# Nanobody variants against a Bacteroidales Arm DNA-binding domain

The surface this nanobody covered on its target, an Arm DNA-binding domain-containing protein from Bacteroidales, comprised one face of a helix, a short strand and nearby loops. In the starting model, CDR3 ran along the strand, while CDR1, CDR2 and a framework residue met the helix.

Target sequence: MRYCSFRIAFVTLQYESNTDFTIAKYTPYIKPRYVTREGTTVLYVRYNYNRTKRTLISTGYSIKPEHWDSKKRWIKRACPNYDEIDACLIRITSKLGEILTYAKINGISPTVDFVLLELKKIENMNYVLIG

Starting nanobody: EVQVVESGGGLVQPGGSLRLSCAASGFTLSSMYVTLGWYRQAPGNQHERVAIIASSGRTYYPDSVKGRFTISRDNAKNTGYLQMNSLKSEDTAVYYCAAEDFFQSHKDYWGQGTQVTVSS

Modelled complex:
Amino acid sequence: MRYCSFRIAFVTLQYESNTDFTIAKYTPYIKPRYVTREGTTVLYVRYNYNRTKRTLISTGYSIKPEHWDSKKRWIKRACPNYDEIDACLIRITSKLGEILTYAKINGISPTVDFVLLELKKIENMNYVLIG
Amino acid sequence: EVQVVESGGGLVQPGGSLRLSCAASGFTLSSMYVTLGWYRQAPGNQHERVAIIASSGRTYYPDSVKGRFTISRDNAKNTGYLQMNSLKSEDTAVYYCAAEDFFQSHKDYWGQGTQVTVSS
């Protein structure tokens, strides 16, 4: 790389200054105070790149708020279709963990766009994962 | 409190082997979101990632140690390991383990380090 050492030093300083990897996180998520007339809310996985840049990844499932465990940030065992929904959450969160590990090993910033692109490469482009 | 503590460092001759241990407390290494890594820093300010084991069990190694070093974990003992074989003088460094988890909140915990010296 013609600018490798300068870019590496600059990127390393930004990287070590807690911009990209020190505050990135993901968790299952439901929107606060949003419930349909049918009494359900969409189940997401939220990815935060930092305090201001984030996205919601739809699981394609909707649940009743009473089946949401806000302390664990997961569905309760009483949730209808628990096994199917649990497996979906595990699949998405496991892939996010792999993507962040990959980005860190390769010195890549895990921006929202990067993470979403990598999810598309790993998962089927089926609208269920995205919406 | 969450922490990791390294052990198993020491003096070894070239071509020898060492097994480093990384004992975790306050969290479970088998958690599906925890990534464990080994890093080293040589006396000349060398900083290098030498092994990663992702929560899936997938491992990653740089070319400098690939084929010689193996990262693993034992869930029953809540301990990670770095098996280092065919050691060379350039492997001399302080070795650190670190546990990282991006689930819900970012967590990044480093041990104090253990010295490995390969001397002929």

Every structure and binding outcome here comes from computation, not experiment. Residues are numbered sequentially along each chain, without an antibody numbering scheme. Each variant was built on the incumbent, the best design up to that point, and all changes were in the binder.

## 1. Q104R and H106P

With Q104R and H106P installed, the nanobody was predicted to be an inferior binder. In CDR3, Q104 had paired backbones with target Y26 and hydrogen-bonded to the backbone of target K72, while H106 bonded to that of target T22. The variant could not be placed reliably. Proline may have distorted the loop, but arginine could share the blame.

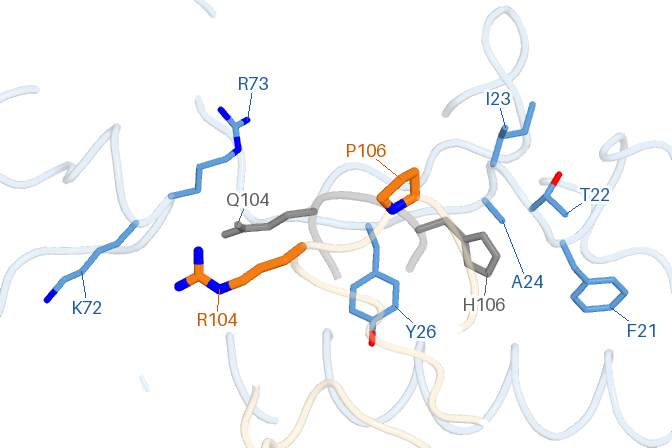
Q104R and H106P laid onto the incumbent's pose near target T22, Y26 and K72, with old side chains gray, new ones orange and target residues blue. Throughout, dashed lines are the polar contacts of just the one model drawn; the text goes by what most predictions agree on, which may be fewer bonds.

## 2. S56F and F103I

If tested, S56F with F103I was expected to come out far behind the incumbent. S56 in CDR2 had hydrogen-bonded to target E98, and F103 in CDR3 had nestled against target Y26, P28 and W74. No convincing complex emerged, plausibly because a hydroxyl and a well-seated ring were lost together.

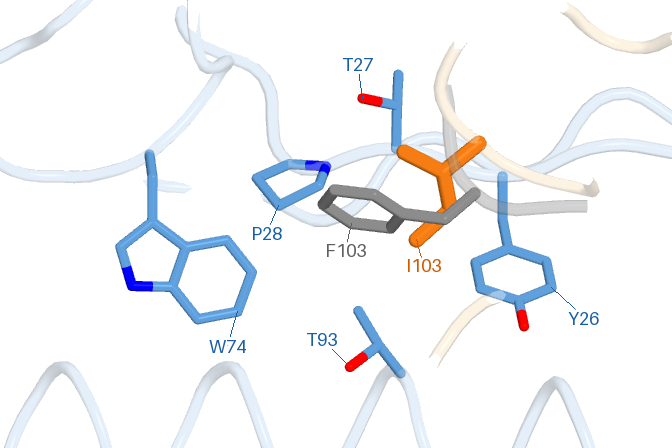
F103I beside target Y26, P28 and W74.

## 3. S105Q and H106W

With S105Q and H106W applied, predicted binding was greatly reduced. S105 in CDR3 had only grazed target K25, whereas H106 had held target T22. The new binding mode was uncertain. A bulky indole crowding the target loop is one possible cause, though the changes were not separated.

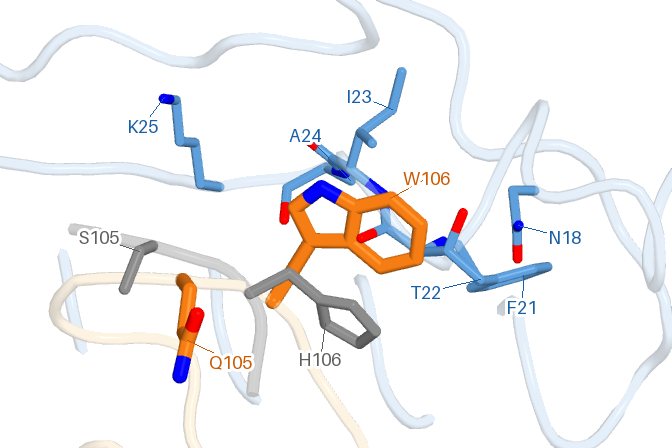
S105Q and H106W laid onto the incumbent's pose near target T22 and K25.

## 4. T35A

T35A made for a superior binder in the prediction. T35 in CDR1 had hydrogen-bonded to target T101, which alanine scarcely reached, so the contacts do not explain the gain. Perhaps the bond had not repaid the cost of stripping water from the hydroxyl. This variant became the incumbent.

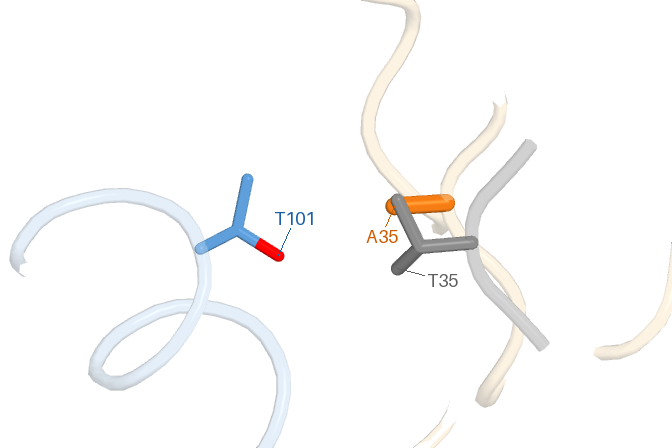
T35A beside target T101.

## 5. S56Y and F103W

The variant carrying S56Y and F103W was predicted to trail the incumbent by a wide margin. S56 had bonded to target E98, and F103 had lain among target Y26, P28, W74 and T93. The model gave no trustworthy arrangement. Position 103 stayed aromatic, but either enlarged side chain may have outgrown its space.

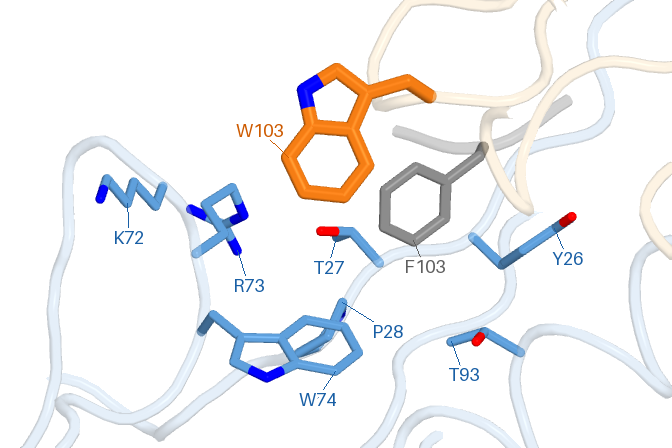
F103W among target Y26, P28, W74 and T93.

## 6. Y33N and S105R

With Y33N and S105R applied, modelled binding was reduced. Y33 in CDR1 had rested on target Y26 and T93, hydrogen-bonding to the latter. Asparagine touched and bonded to target Y26 but let go of T93, and arginine, like serine, merely brushed target K25.

Q104 and H106 gained contacts with the target's loops, while F102 lost target A24 and F103 lost target T93. A looser hold on the helix may have outweighed the gains.

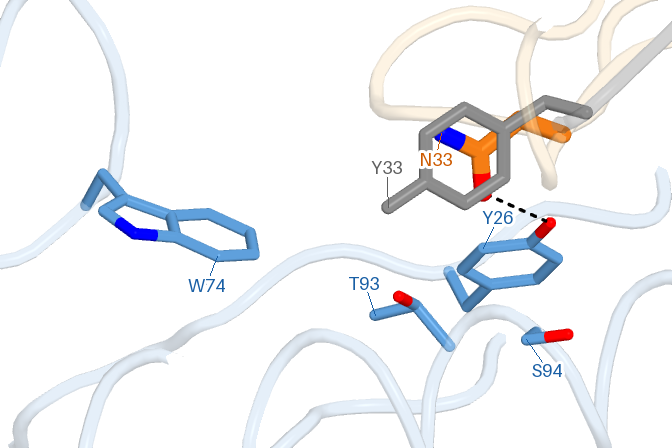
Y33N near target Y26 and T93.

## 7. S55Y and F103L

With S55Y and F103L installed, the nanobody was computed to be a far inferior binder. S55 in CDR2 had hardly met target E98, while F103 had been well surrounded. No dependable pose resulted. Leucine may be a poor substitute for a flat ring against target Y26 and W74, although the added tyrosine could also have interfered.

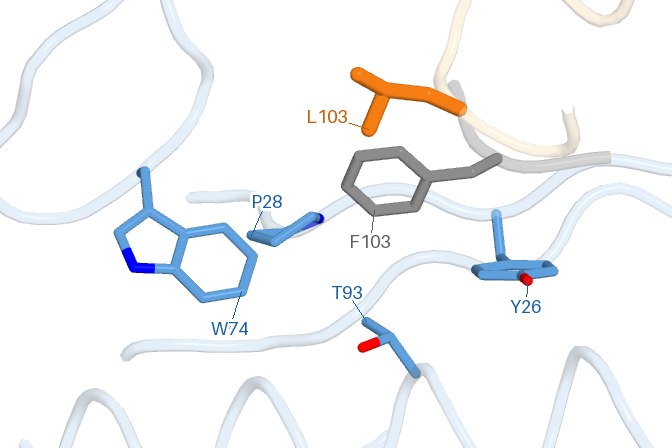
F103L among target Y26, P28, W74 and T93.

## 8. E100F and D108E

Put to the test, E100F with D108E was expected to finish ahead of the incumbent. Both CDR3 positions faced target K104. E100 had formed a salt bridge with that lysine, while D108 had barely reached it. Afterwards F100 lay against the lysine and the longer E108 supplied the bridge.

Lysine offers a hydrocarbon stem and a charged tip, so dividing the work may have suited it. Neither change was tried alone, and both were carried forward with T35A.

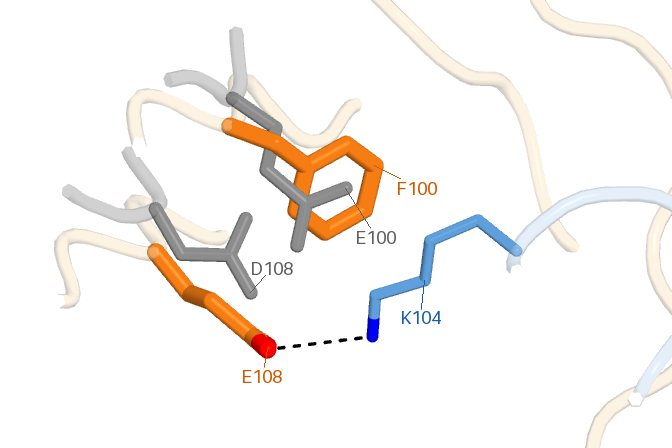
E100F and D108E around target K104.

## 9. F102V

With F102V applied, predicted binding fell sharply. F102 in CDR3 had made a main-chain hydrogen bond with target Y26 and pressed against target Y26, L100 and K104, spanning strand and helix. The variant found no clear seat, and valine was probably too short to cover that gap.

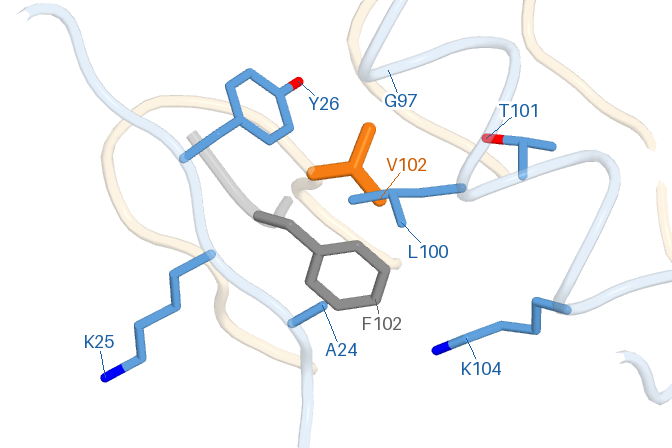
F102V near target Y26, L100 and K104.

## 10. F103M

F103M yielded a much poorer predicted binder. The contacts of F103 with target Y26, P28, W74 and T93 gave way to an unresolved interface. This change stood alone, and since methionine is hydrophobic and similar in size, it suggests that the rigid ring itself mattered.

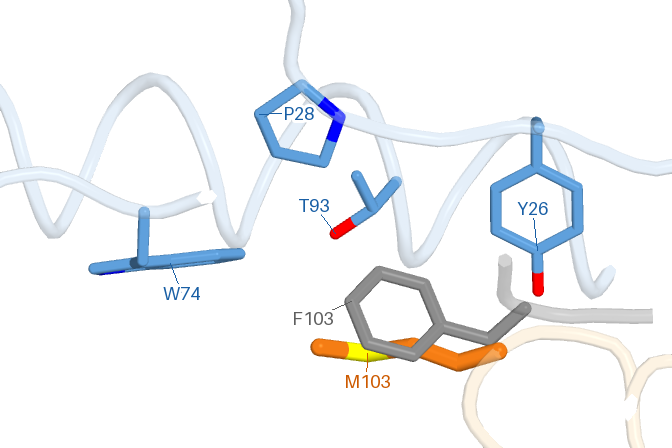
F103M laid onto the incumbent's pose among target Y26, P28, W74 and T93.

## 11. R58Y and E108D

If tested, R58Y with E108D was expected to fall behind the incumbent. In CDR2, R58 had skimmed target E98, and tyrosine leaned on target I105 instead. D108 kept the salt bridge to target K104, and A35 settled against target T101. These contacts leave the decline unexplained, though losing a positive charge near a glutamate or shortening the bridging side chain might have contributed.

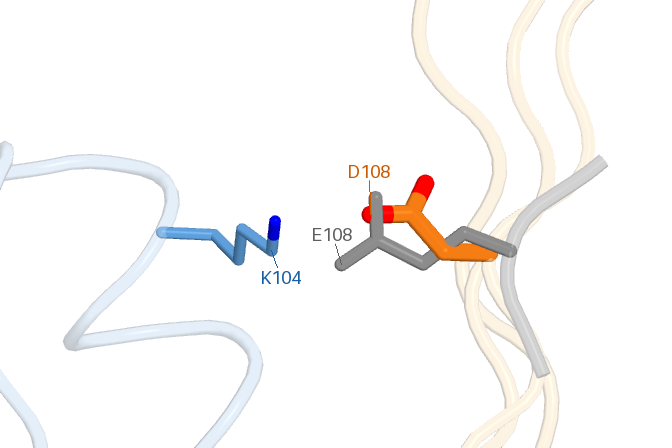
E108D beside target K104.

## 12. H106F

With H106F applied, computed binding was much reduced. In the incumbent, H106 lay against target I23 and A24 and hydrogen-bonded to the A24 backbone. The variant could not be positioned with confidence. Phenylalanine kept a ring but lacked nitrogens, which points to a need for the polar contact.

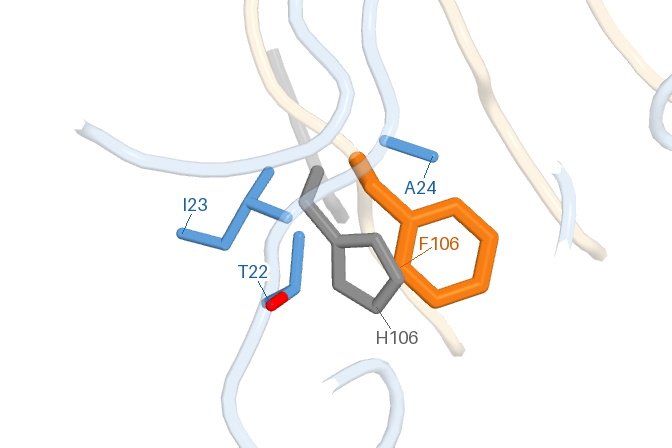
H106F beside target T22, I23 and A24.

## 13. F103V and Q104R

With F103V and Q104R installed, the prediction was for a far inferior binder. Besides pairing with target Y26, Q104 had bonded to target T27 and the K72 backbone and touched target R73. No credible complex was obtained. Losing either its amide or the neighbouring F103 ring could account for that.

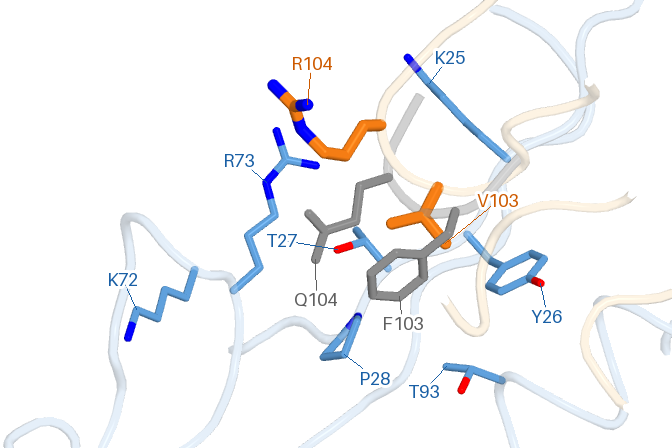
F103V and Q104R near target Y26, T27, P28, K72 and R73.

## 14. H106L

H106L was predicted to finish far behind the incumbent. Its placement was unclear, but leucine could not have replaced the histidine's hydrogen bond to target A24. As with phenylalanine, hydrophobic bulk seemed insufficient beside this stretch of backbone.

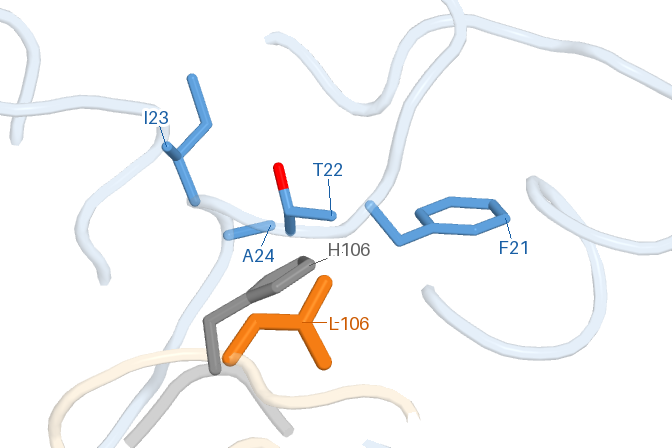
H106L near target T22, I23 and A24.

## 15. Y60E

With Y60E applied, modelled binding dropped steeply. Y60 in CDR2 had covered target T101, Y102 and I105 and hydrogen-bonded to target E98. The variant had no well-defined pose. Glutamate removed the ring and probably brought a repelling negative charge near target E98.

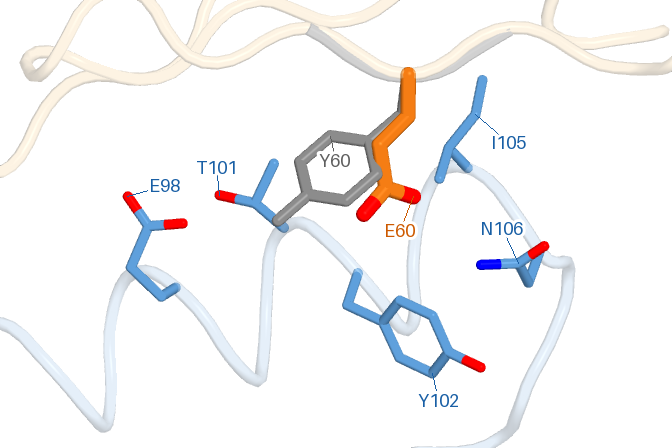
Y60E laid onto the incumbent's pose beside target E98, T101, Y102 and I105.

## 16. S56Y and H106N

With S56Y and H106N installed, the nanobody was predicted to be a much weaker binder. S56 had bonded to target E98 and H106 to target A24, and no reliable new contacts could be read. Asparagine can donate a hydrogen bond but may lack histidine's reach and packing surface. Equally, tyrosine may have crowded the helix.

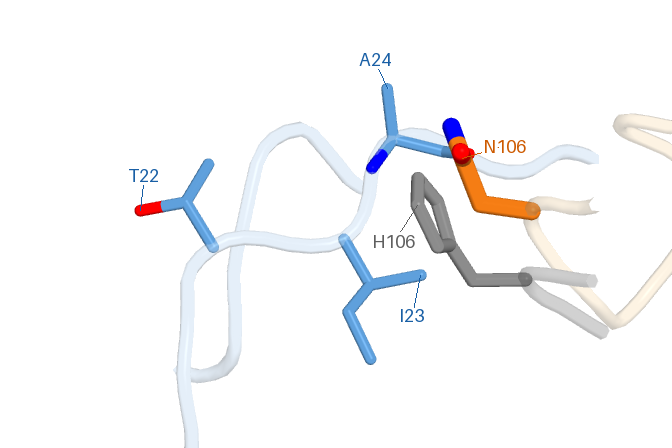
H106N beside target T22, I23 and A24.

## 17. Y33V and F100V

If tested, Y33V with F100V was expected to land far behind the incumbent. Y33 had engaged target Y26 and T93, and F100 had rested on target K104. The model settled on no firm arrangement, perhaps because short, branched valines could not reach the surfaces those rings had covered.

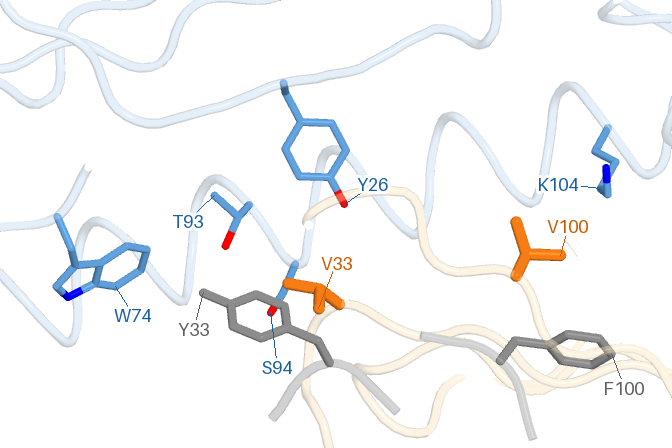
Y33V and F100V near target Y26, T93 and K104.

## What this target wants from a binder

The best design was variant 8, carrying T35A, E100F and D108E. Its predicted binding was far better than that of the starting nanobody, with moderate confidence in the modelled interface.

Final nanobody: EVQVVESGGGLVQPGGSLRLSCAASGFTLSSMYVALGWYRQAPGNQHERVAIIASSGRTYYPDSVKGRFTISRDNAKNTGYLQMNSLKSEDTAVYYCAAFDFFQSHKEYWGQGTQVTVSS

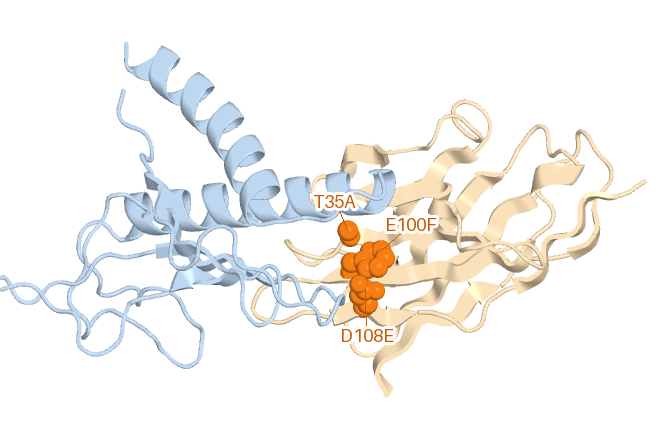
The final complex, with the target pale blue, the binder pale orange and the side chains changed by T35A, E100F and D108E as orange spheres.

Along the target's strand, the predictions favor a CDR3 that pairs backbones with target Y26 through F102 and Q104. They favor phenylalanine at both 102 and 103, one spanning strand and helix, the other seated by target P28 and W74. At binder position 106 they prefer histidine, which combines packing with a hydrogen bond to the target backbone.

On the helix, they favor tyrosine at binder position 60, a small alanine at 35, and a ring at 100 together with glutamate at 108 around target K104. Binder R49 and I52 also cover the helix near target I105, but were never varied. Keeping the hydrogen-bonding side chains of Y33, S56 and Q104 looks prudent, although each was changed only alongside another residue.

The predictions argue against non-aromatic replacements for the binder's interface rings, purely hydrophobic residues at 106, and an acid at 60 facing target E98.